# Fitting a minibinder to endothelin-converting enzyme 2

A phenylalanine on a glycine-rich loop is the landmark of this site, which mixes aromatic rings with charged side chains. The target is endothelin-converting enzyme 2 from leotiomyceta, possibly just one domain of it. All structures and outcomes here were computed, and none was tested experimentally.

Target sequence: MSSQSELKELSSPTFWDNRYTTSNTDQDGDENPETTIESFEWFRDFSKLRPFLEKWLPGPGGEEKILHLGCGNSTLTADLHTLGYTHQLSVDFSHVVIQAMKLKYAALGGDTEWRVMDVRALEMGDASVDVAVDKGTLDAFLYGSLWDRGGGEGECWEVARVLKPGGRWLYITYRQPHFMKPLLVRDDKWEVEVEVLEDPDGGGGFEYFGFIMKRHQNR

Starting binder, 64 residues: MSEALIRILQYLDRLMFRLQRLEEQPSSRDNKAQIRSVTDQMKAGQKFFREVYAREERERRRRQ

Backbone model:
């Protein structure tokens, strides 16, 4: 594996395995301070994300399956489980983080699963999930040549494949809608809606956005 | 995407990472001041991204 540009490191399982090890401090002891493109876990905002998620997720307590794309060490799966969403699959290409999350959340039960997968090549059947959620994973594929089949376009292809007709892909980001929406449009697969995510703490911060890709029912 | 837009996105990513680290630290007056500073820089960076993007869109349309 070449020491390619900083952008390619974000798509590497080895990079994330190193990031999630016990010395998970931001130690870029290598000489790449300007190239430190690191995945962020936007987990600190569950209370801010909850109104958006409750609006677009199916009602809790059902059998609807939720896929978490690039789950990292986020608490989102556990937070949703507390609300009654028990059928969840959380995937990440880091073996280290998946093993840690399996151990940490074993008590959630067998309907909440954790598997090592690359979101650009999901090891699951067509039309197998009701909702897909991406919080910060697609963002890693936005730079330069990474918006192609080996990156962000690849995730879009896989989500379109695994999402059931009438299902929804929910994507949460701080990146601007005028930039992101054209990258997400797939007229033959889904309609794209965008919401500005409100900050209940008075709005002193920067903006977050929720993108909703609503898979066509009969296409 | 232009090289300028890519650099702005990289800058915003570094700020977000720094914000996460600051929020994981115990609260203090210095910590709160740094969080506010990074948050303001994020807001300014998002605004700057929109301005550069809009300018490049206008230039692309004029070349047509």
């Amino acid at each position: 594996m070449s020491s390619q540009s900083e952008l390619k490191e974000l798509s590497s399982p080895t990079f994330w395995d190193n990031r999630y090890t016990t010395s998970n401090t931001d130690q870029d002891g290598d000489e790449n301070p300007e190239t430190t493109i690191e995945s962020f876990e936007w987990f600190r905002d569950f209370s801010k994300l909850r109104p958006f998620l409750e609006k677009w997720l199916p009602g809790p307590g059902g059998e609807e399956k939720i896929l978490h794309l690039g789950c990292g060490n986020s608490t989102l799966t556990a937070d949703l489980h507390t609300l009654g969403y028990t059928h969840q699959l959380s995937v990440d290409f880091s073996h280290v983080v998946i093993q840690a999350m399996k151990l940490k959340y074993a008590a959630l039960g067998g309907d909440t699963e954790w598997r090592v997968m690359d979101v650009r090549a999901l090891e699951m059947g067509d039309a197998s999930v009701d909702v897909a959620v991406d919080k910060g994973t697609l963002d890693a594929f936005l730079y330069g040549s990474l918006w192609d089949r080996g990156g962000g376009e690849g995730e879009c292809w896989e989500v379109a494949r695994v999402l059931k007709p009438g299902g929804r892909w929910l994507y949460i980001t701080y990146r601007q809608p005028h930039f992101m929406k054209p990258l997400l449009v797939r007229d033959d697969k889904w309609e794209v809606e965008v919401e500005v995510l409100e900050d209940p703490d008075g709005g002193g911060g920067f903006e977050y956005f929720g993108f909703i890709m609503k898979r066509h029912q009969n296409r | 995407m232009s090289e300028a837009l890519i650099r702005i996105l990289q800058y915003l990513d570094r700020l977000m990472f720094r914000l996460q680290r600051l929020e994981e630290q115990p609260s203090s007056r210095d910590n709160k001041a740094q969080i506010r500073s990074v948050t303001d820089q994020m807001k300014a960076g998002q605004k700057f991204f929109r301005e550069v993007y809009a300018r490049e869109e206008r230039e692309r349309r004029r070349r047509q």

The binder met the target with two helices. Each round made changes to the best design so far, called the template, and was judged against it.

## 1. M42W + F49L

In the predictions, M42W + F49L seemed to diminish affinity. Both positions lay on helix 2, where M42 had rested against target Y174 and F206, and F49 against target Q176 and F179. The variant could not be placed reliably. Tryptophan may have crowded one patch, or leucine underfilled the other.

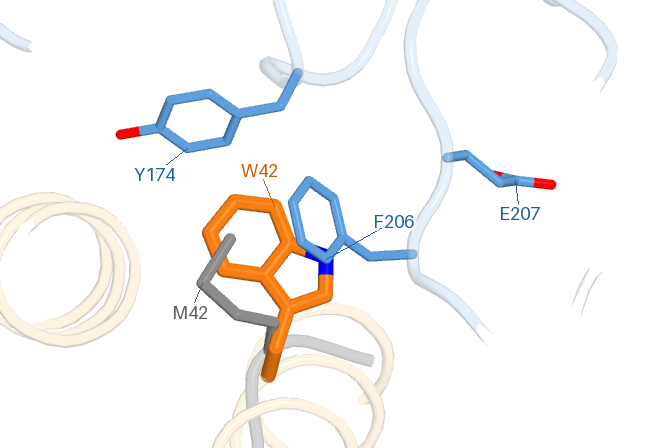
M42W overlaid on the template's pose, with the old side chain gray, the new one orange and target Y174, F206 and E207 blue. In every panel, a dashed line is a polar contact in that particular model; the text follows the consensus of the predictions, so the two can differ.

## 2. M16K + R50L

With M16K + R50L, predicted binding went down. M16 on helix 1 had touched target F40, Y174 and F206, while R50 on helix 2 had formed a salt bridge with target E207. No dependable pose emerged, but putting a charge among aromatic rings and removing an ion pair were both plausible costs.

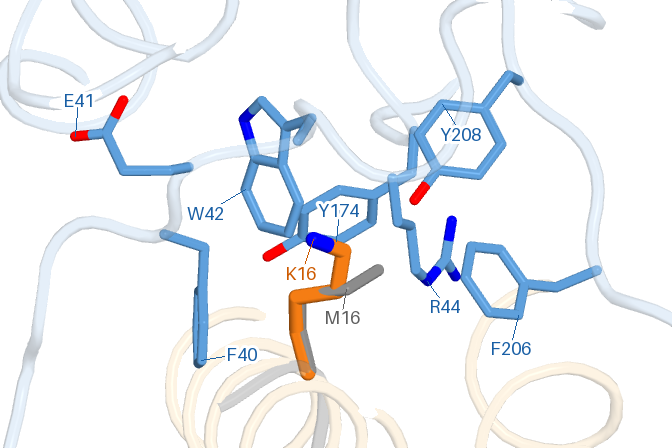
M16K overlaid on the template's pose, near target F40, Y174, F206 and Y208.

## 3. M16Q + M42V

Incorporating M16Q + M42V was predicted to reduce affinity. The two methionines had reached target Y174 and F206 from different helices, and without them the binder's placement was uncertain. Glutamine is polar and valine is short, so either could have left those rings with less hydrophobic cover.

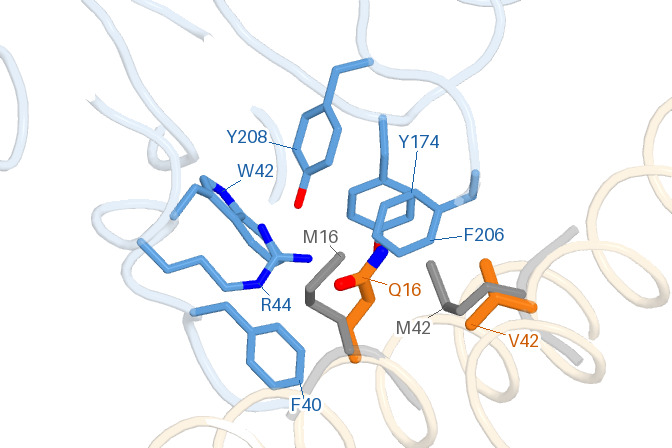
M16Q + M42V superimposed on the template's pose, with target F40, Y174 and F206.

## 4. D13N + F17V

For D13N + F17V, the computed result was a loss of binding relative to the template. On helix 1, D13 had hydrogen-bonded to target Y143 and Y174 and paired with target R175, whereas F17 had no consistent partner. The variant had no trustworthy pose. Asparagine keeps aspartate's shape without its charge, making the salt bridge the likelier casualty.

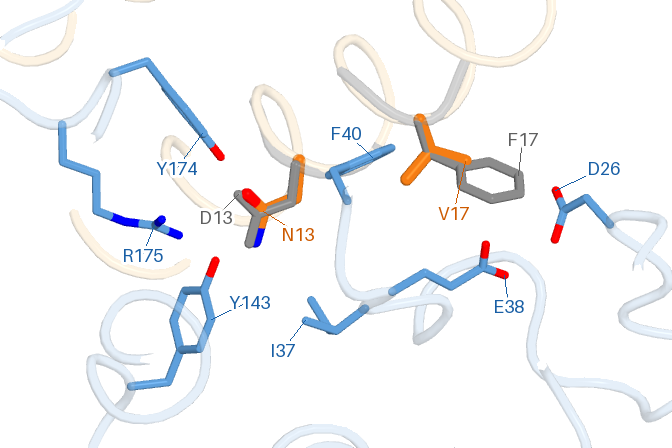
D13N + F17V set on the template's pose, with target F40, Y143, Y174 and R175.

## 5. F17V + E23D

The F17V + E23D variant was expected to bind about as tightly as the template. Valine at 17, like phenylalanine, found no steady contact. The pose shifted, and the shorter D23 on helix 1 kept the salt bridge to target R44 while touching target F40. Since F17V was tolerated here, D13N looked more responsible for round 4. The starting design remained the template.

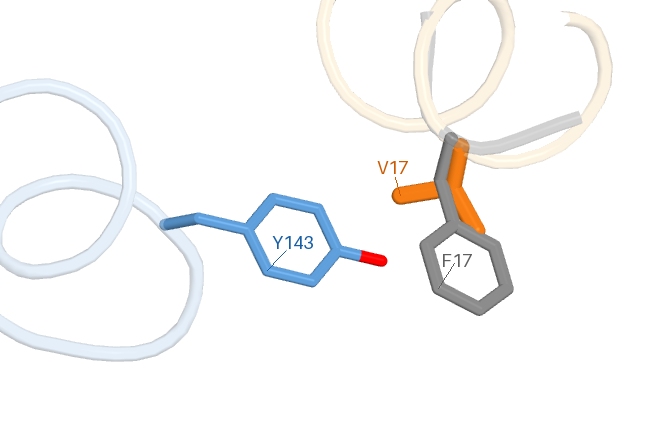
F17V near target Y143, with the old binder laid onto the new pose.

## 6. M1R + M16F

M1R + M16F seemed to enhance modelled affinity, and the variant became the template. In the binder's N-terminal loop, arginine lay against target F179 as methionine had. Binder F16 kept target Y174 and F206 and exchanged target F40 for W42 and F43. A ring probably suited this aromatic cluster, although neither change was tried alone.

The binder also shifted. Its D13, R14 and F17 picked up target L7, S3 and L10, respectively, while its E23 lost the salt bridge to target R44.

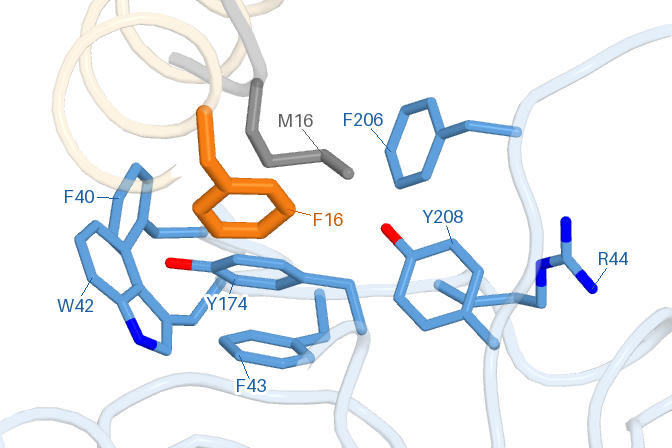
M16F among target W42, F43, Y174 and F206.

## 7. D13L + L19F

Predicted binding went down sharply with D13L + L19F. Binder D13 had supplied a hydrogen bond to target Y174 and a salt bridge to target R175, neither of which leucine can make. Farther along helix 1, L19 had leaned on target F206, where a bulkier ring might not have fitted. With no credible pose, both explanations remained inferences.

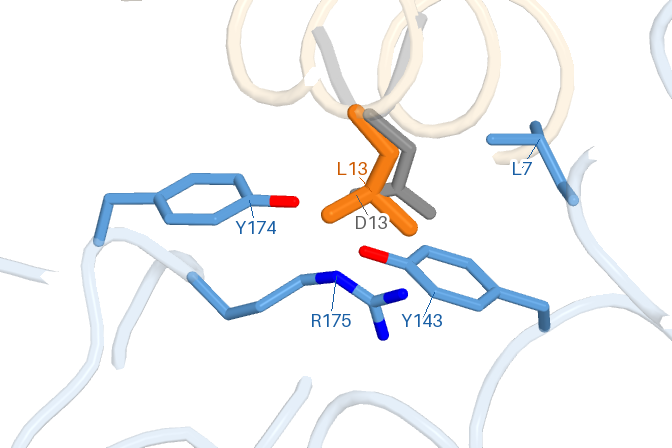
D13L overlaid on the template's pose, beside target L7, Y143, Y174 and R175.

## 8. D13P + R21E

Incorporating D13P + R21E greatly reduced computed affinity. The complex was too uncertain to read new contacts from. Binder R21, on helix 1, had only grazed target R19, so suspicion fell mainly on proline, which removed the charge facing target R175 and could also have kinked the helix.

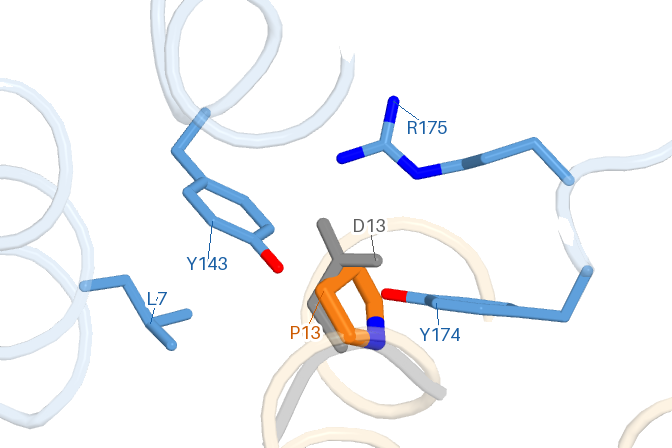
D13P placed on the template's pose, with target L7, Y143, Y174 and R175.

## 9. K43S

Binding was modelled for K43S, and the result was a loss against the template. The helix 2 lysine had stretched along target G204, G205 and F206, hydrogen-bonding to the G204 backbone. Serine retained only the F206 contact, apparently lacking the reach for the rest. As the pose moved, binder T39 met target F206, but binder R1 left target F179 and binder Q20 lost a hydrogen bond to the backbone of target W42.

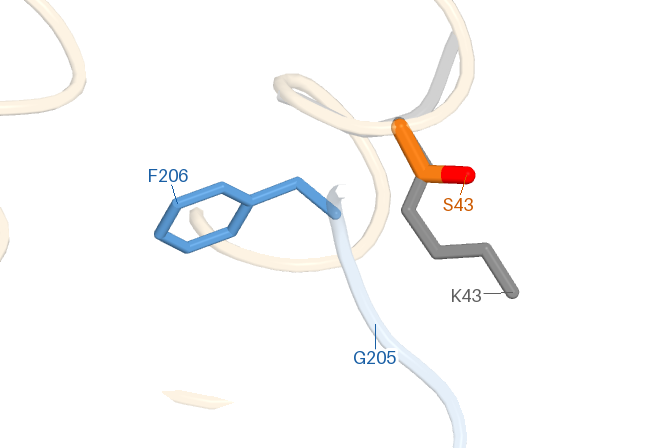
K43S beside target G205 and F206, with the old binder laid onto the new pose.

## 10. F49Y

The F49Y variant was expected to bind more tightly than the template, and it was carried forward. Tyrosine sat against target Q176 just as phenylalanine had, and binder D13 lost its contact with target L7. These contacts did not explain the gain.

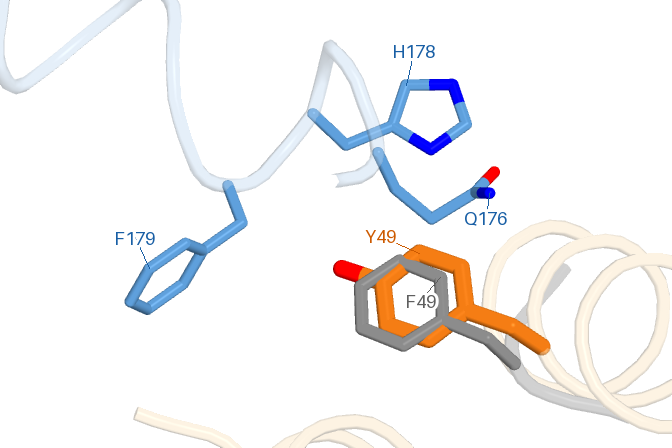
F49Y next to target Q176, H178 and F179.

## 11. L9Q + R21I

L9Q + R21I appeared to enhance predicted affinity, and both changes entered the template. On helix 1, L9 had touched only target F179. Glutamine kept that contact, reached target R175 and hydrogen-bonded to the backbone of target Q176. Binder R21 had by now formed a salt bridge with target E6, whereas isoleucine had no regular partner.

Elsewhere, binder Q46 gained contact with target Q176, and binder Y49 bonded to the backbone of target F179. The new amide at 9 offered the readiest explanation, though its share was not isolated.

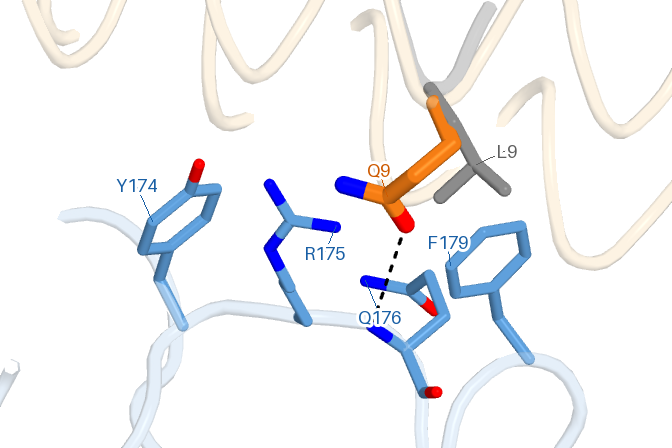
L9Q alongside target Y174, R175, Q176 and F179.

## 12. Q46F + Y53W

With Q46F + Y53W, computed binding fell steeply. On helix 2, Q46 had hydrogen-bonded to the backbones of target Y174 and E207, and Y53 had rested on target H178. No convincing arrangement was found for the variant. Phenylalanine cannot replace those hydrogen bonds, which probably mattered, though the larger ring at 53 may also have contributed.

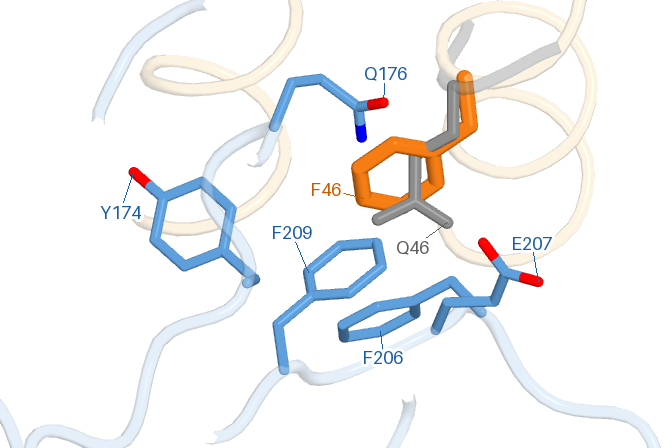
Q46F superimposed on the template's pose, among target Y174, Q176, F206 and E207.

## 13. Q9R + M42F

Incorporating Q9R + M42F was predicted to reduce affinity severely. Binder R9 still touched target R175 and F179, but it lost the backbone bond to target Q176 and brought a positive charge close to R175. Binder F42 kept methionine's partners, target Y174 and F206. The pose shifted, with binder I6 gaining target F179 and binder K43 losing its packing against target G204, among other differences. Charge repulsion was a likely cause, although extra bulk at 42 could not be excluded.

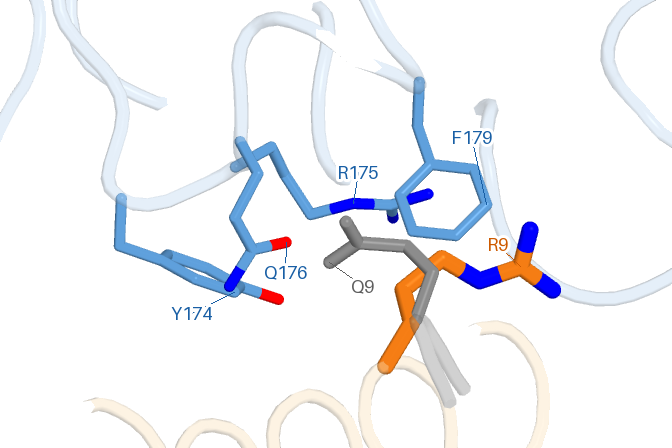
Q9R with target Y174, R175, Q176 and F179.

## 14. R1M + Y49F

For R1M + Y49F, the modelled result was a gain in binding, making this the new template. Both changes restored starting residues. Binder M1 covered target P182 as well as F179. Binder F49 gave up the backbone bond to target F179 but lay against target Q176, H178 and F179, and binder D13 added packing against target Y174.

Tyrosine alone had been favored in round 10, so methionine may have outweighed a cost at 49, or the preference there may have changed after round 11.

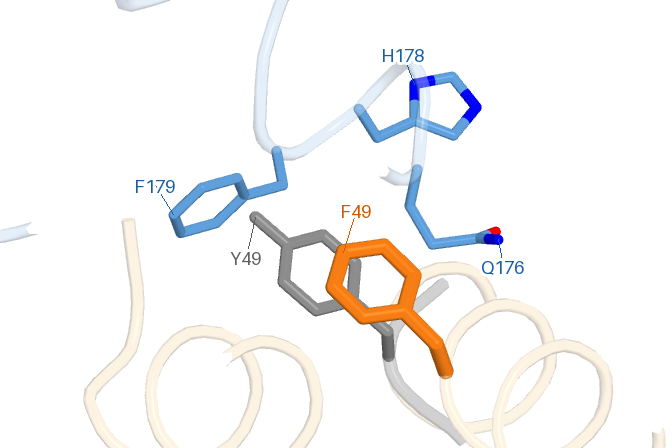
Y49F beside target Q176, H178 and F179.

## 15. D13I + F16I

The D13I + F16I variant was expected to bind far more weakly than the template. It had no reliable placement on the target. Isoleucine at 13 could not reproduce the polar bonds to target Y174 and R175, and at 16 it replaced a ring nestled among target F43, Y174, F206 and Y208. Either loss could have been costly.

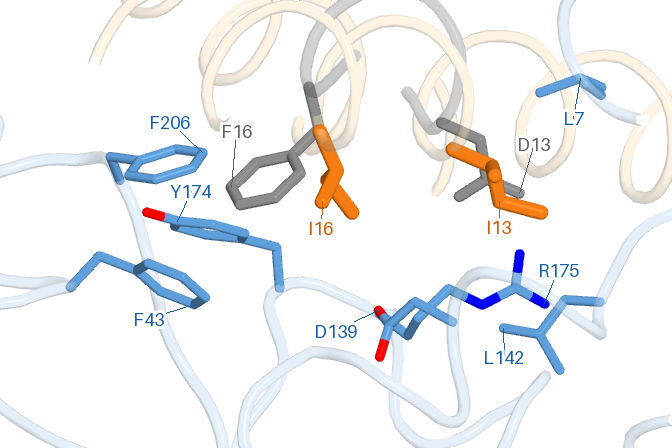
D13I + F16I overlaid on the template's pose, with target F43, Y174, R175 and F206.

## 16. F17W + E24L

F17W + E24L seemed to leave predicted affinity about intact, and the template was kept. Binder F17 had contacted target E6, L7 and L10, but tryptophan found no lasting partner in the shifted pose. Also on helix 1, E24 had merely brushed target R19, while leucine settled against target F40. The lost and gained contacts may have offset each other.

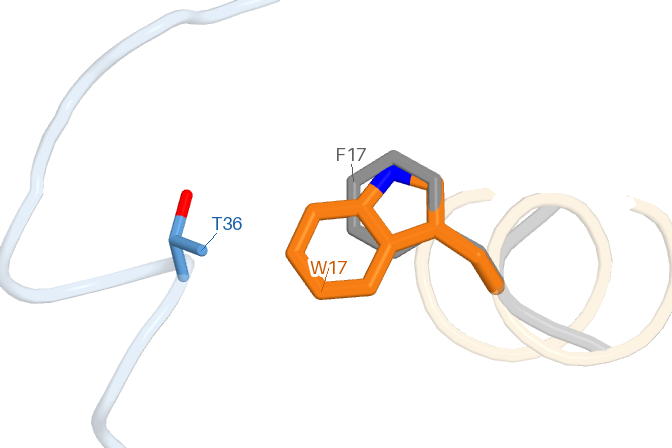
F17W near target T36, with the old binder laid onto the new pose.

## What this target wants from a binder

The best design came from round 14. It differed from the start by L9Q + M16F + R21I and was predicted to bind far better.

Final sequence: MSEALIRIQQYLDRLFFRLQILEEQPSSRDNKAQIRSVTDQMKAGQKFFREVYAREERERRRRQ

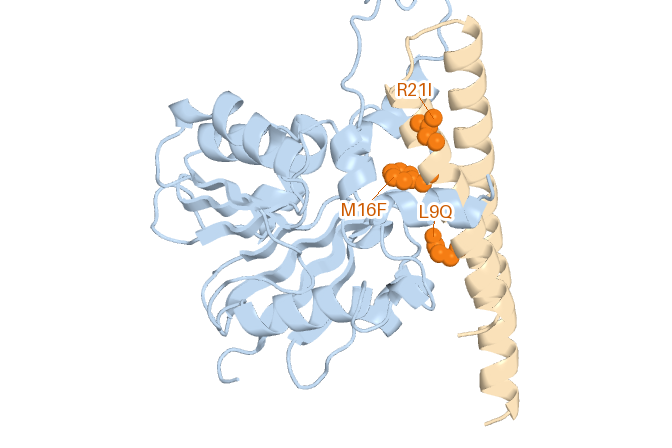
The whole final complex, with the target pale blue, the binder pale orange and side chains that differ from the start as orange spheres.

The predictions favored hydrophobic cover for target Y174 and F206, with phenylalanine at binder position 16, methionine at 42 and leucine at 19. Around that patch they favored specific polar partners: aspartate at 13 for target Y174 and R175, glutamines at 9 and 46 for the target's loop backbone, and a long lysine at 43 for its glycine-rich loop.

At the edges, binder M1, F49 and Y53 covered the target helix bearing H178, F179 and P182, and position 49 accepted phenylalanine or tyrosine. Binder E23 and R50 paired with target R44 and E207. Binder positions 17, 21 and 24 looked more permissive.

The predictions disfavored shortening binder K43 to serine. They also went against variants that removed the acid at 13, put a positive charge at 9, placed polar or smaller side chains at 16, or replaced M42 or Q46. Those changes all came in pairs, so their individual costs were inferred, with the most consistent case being for keeping D13.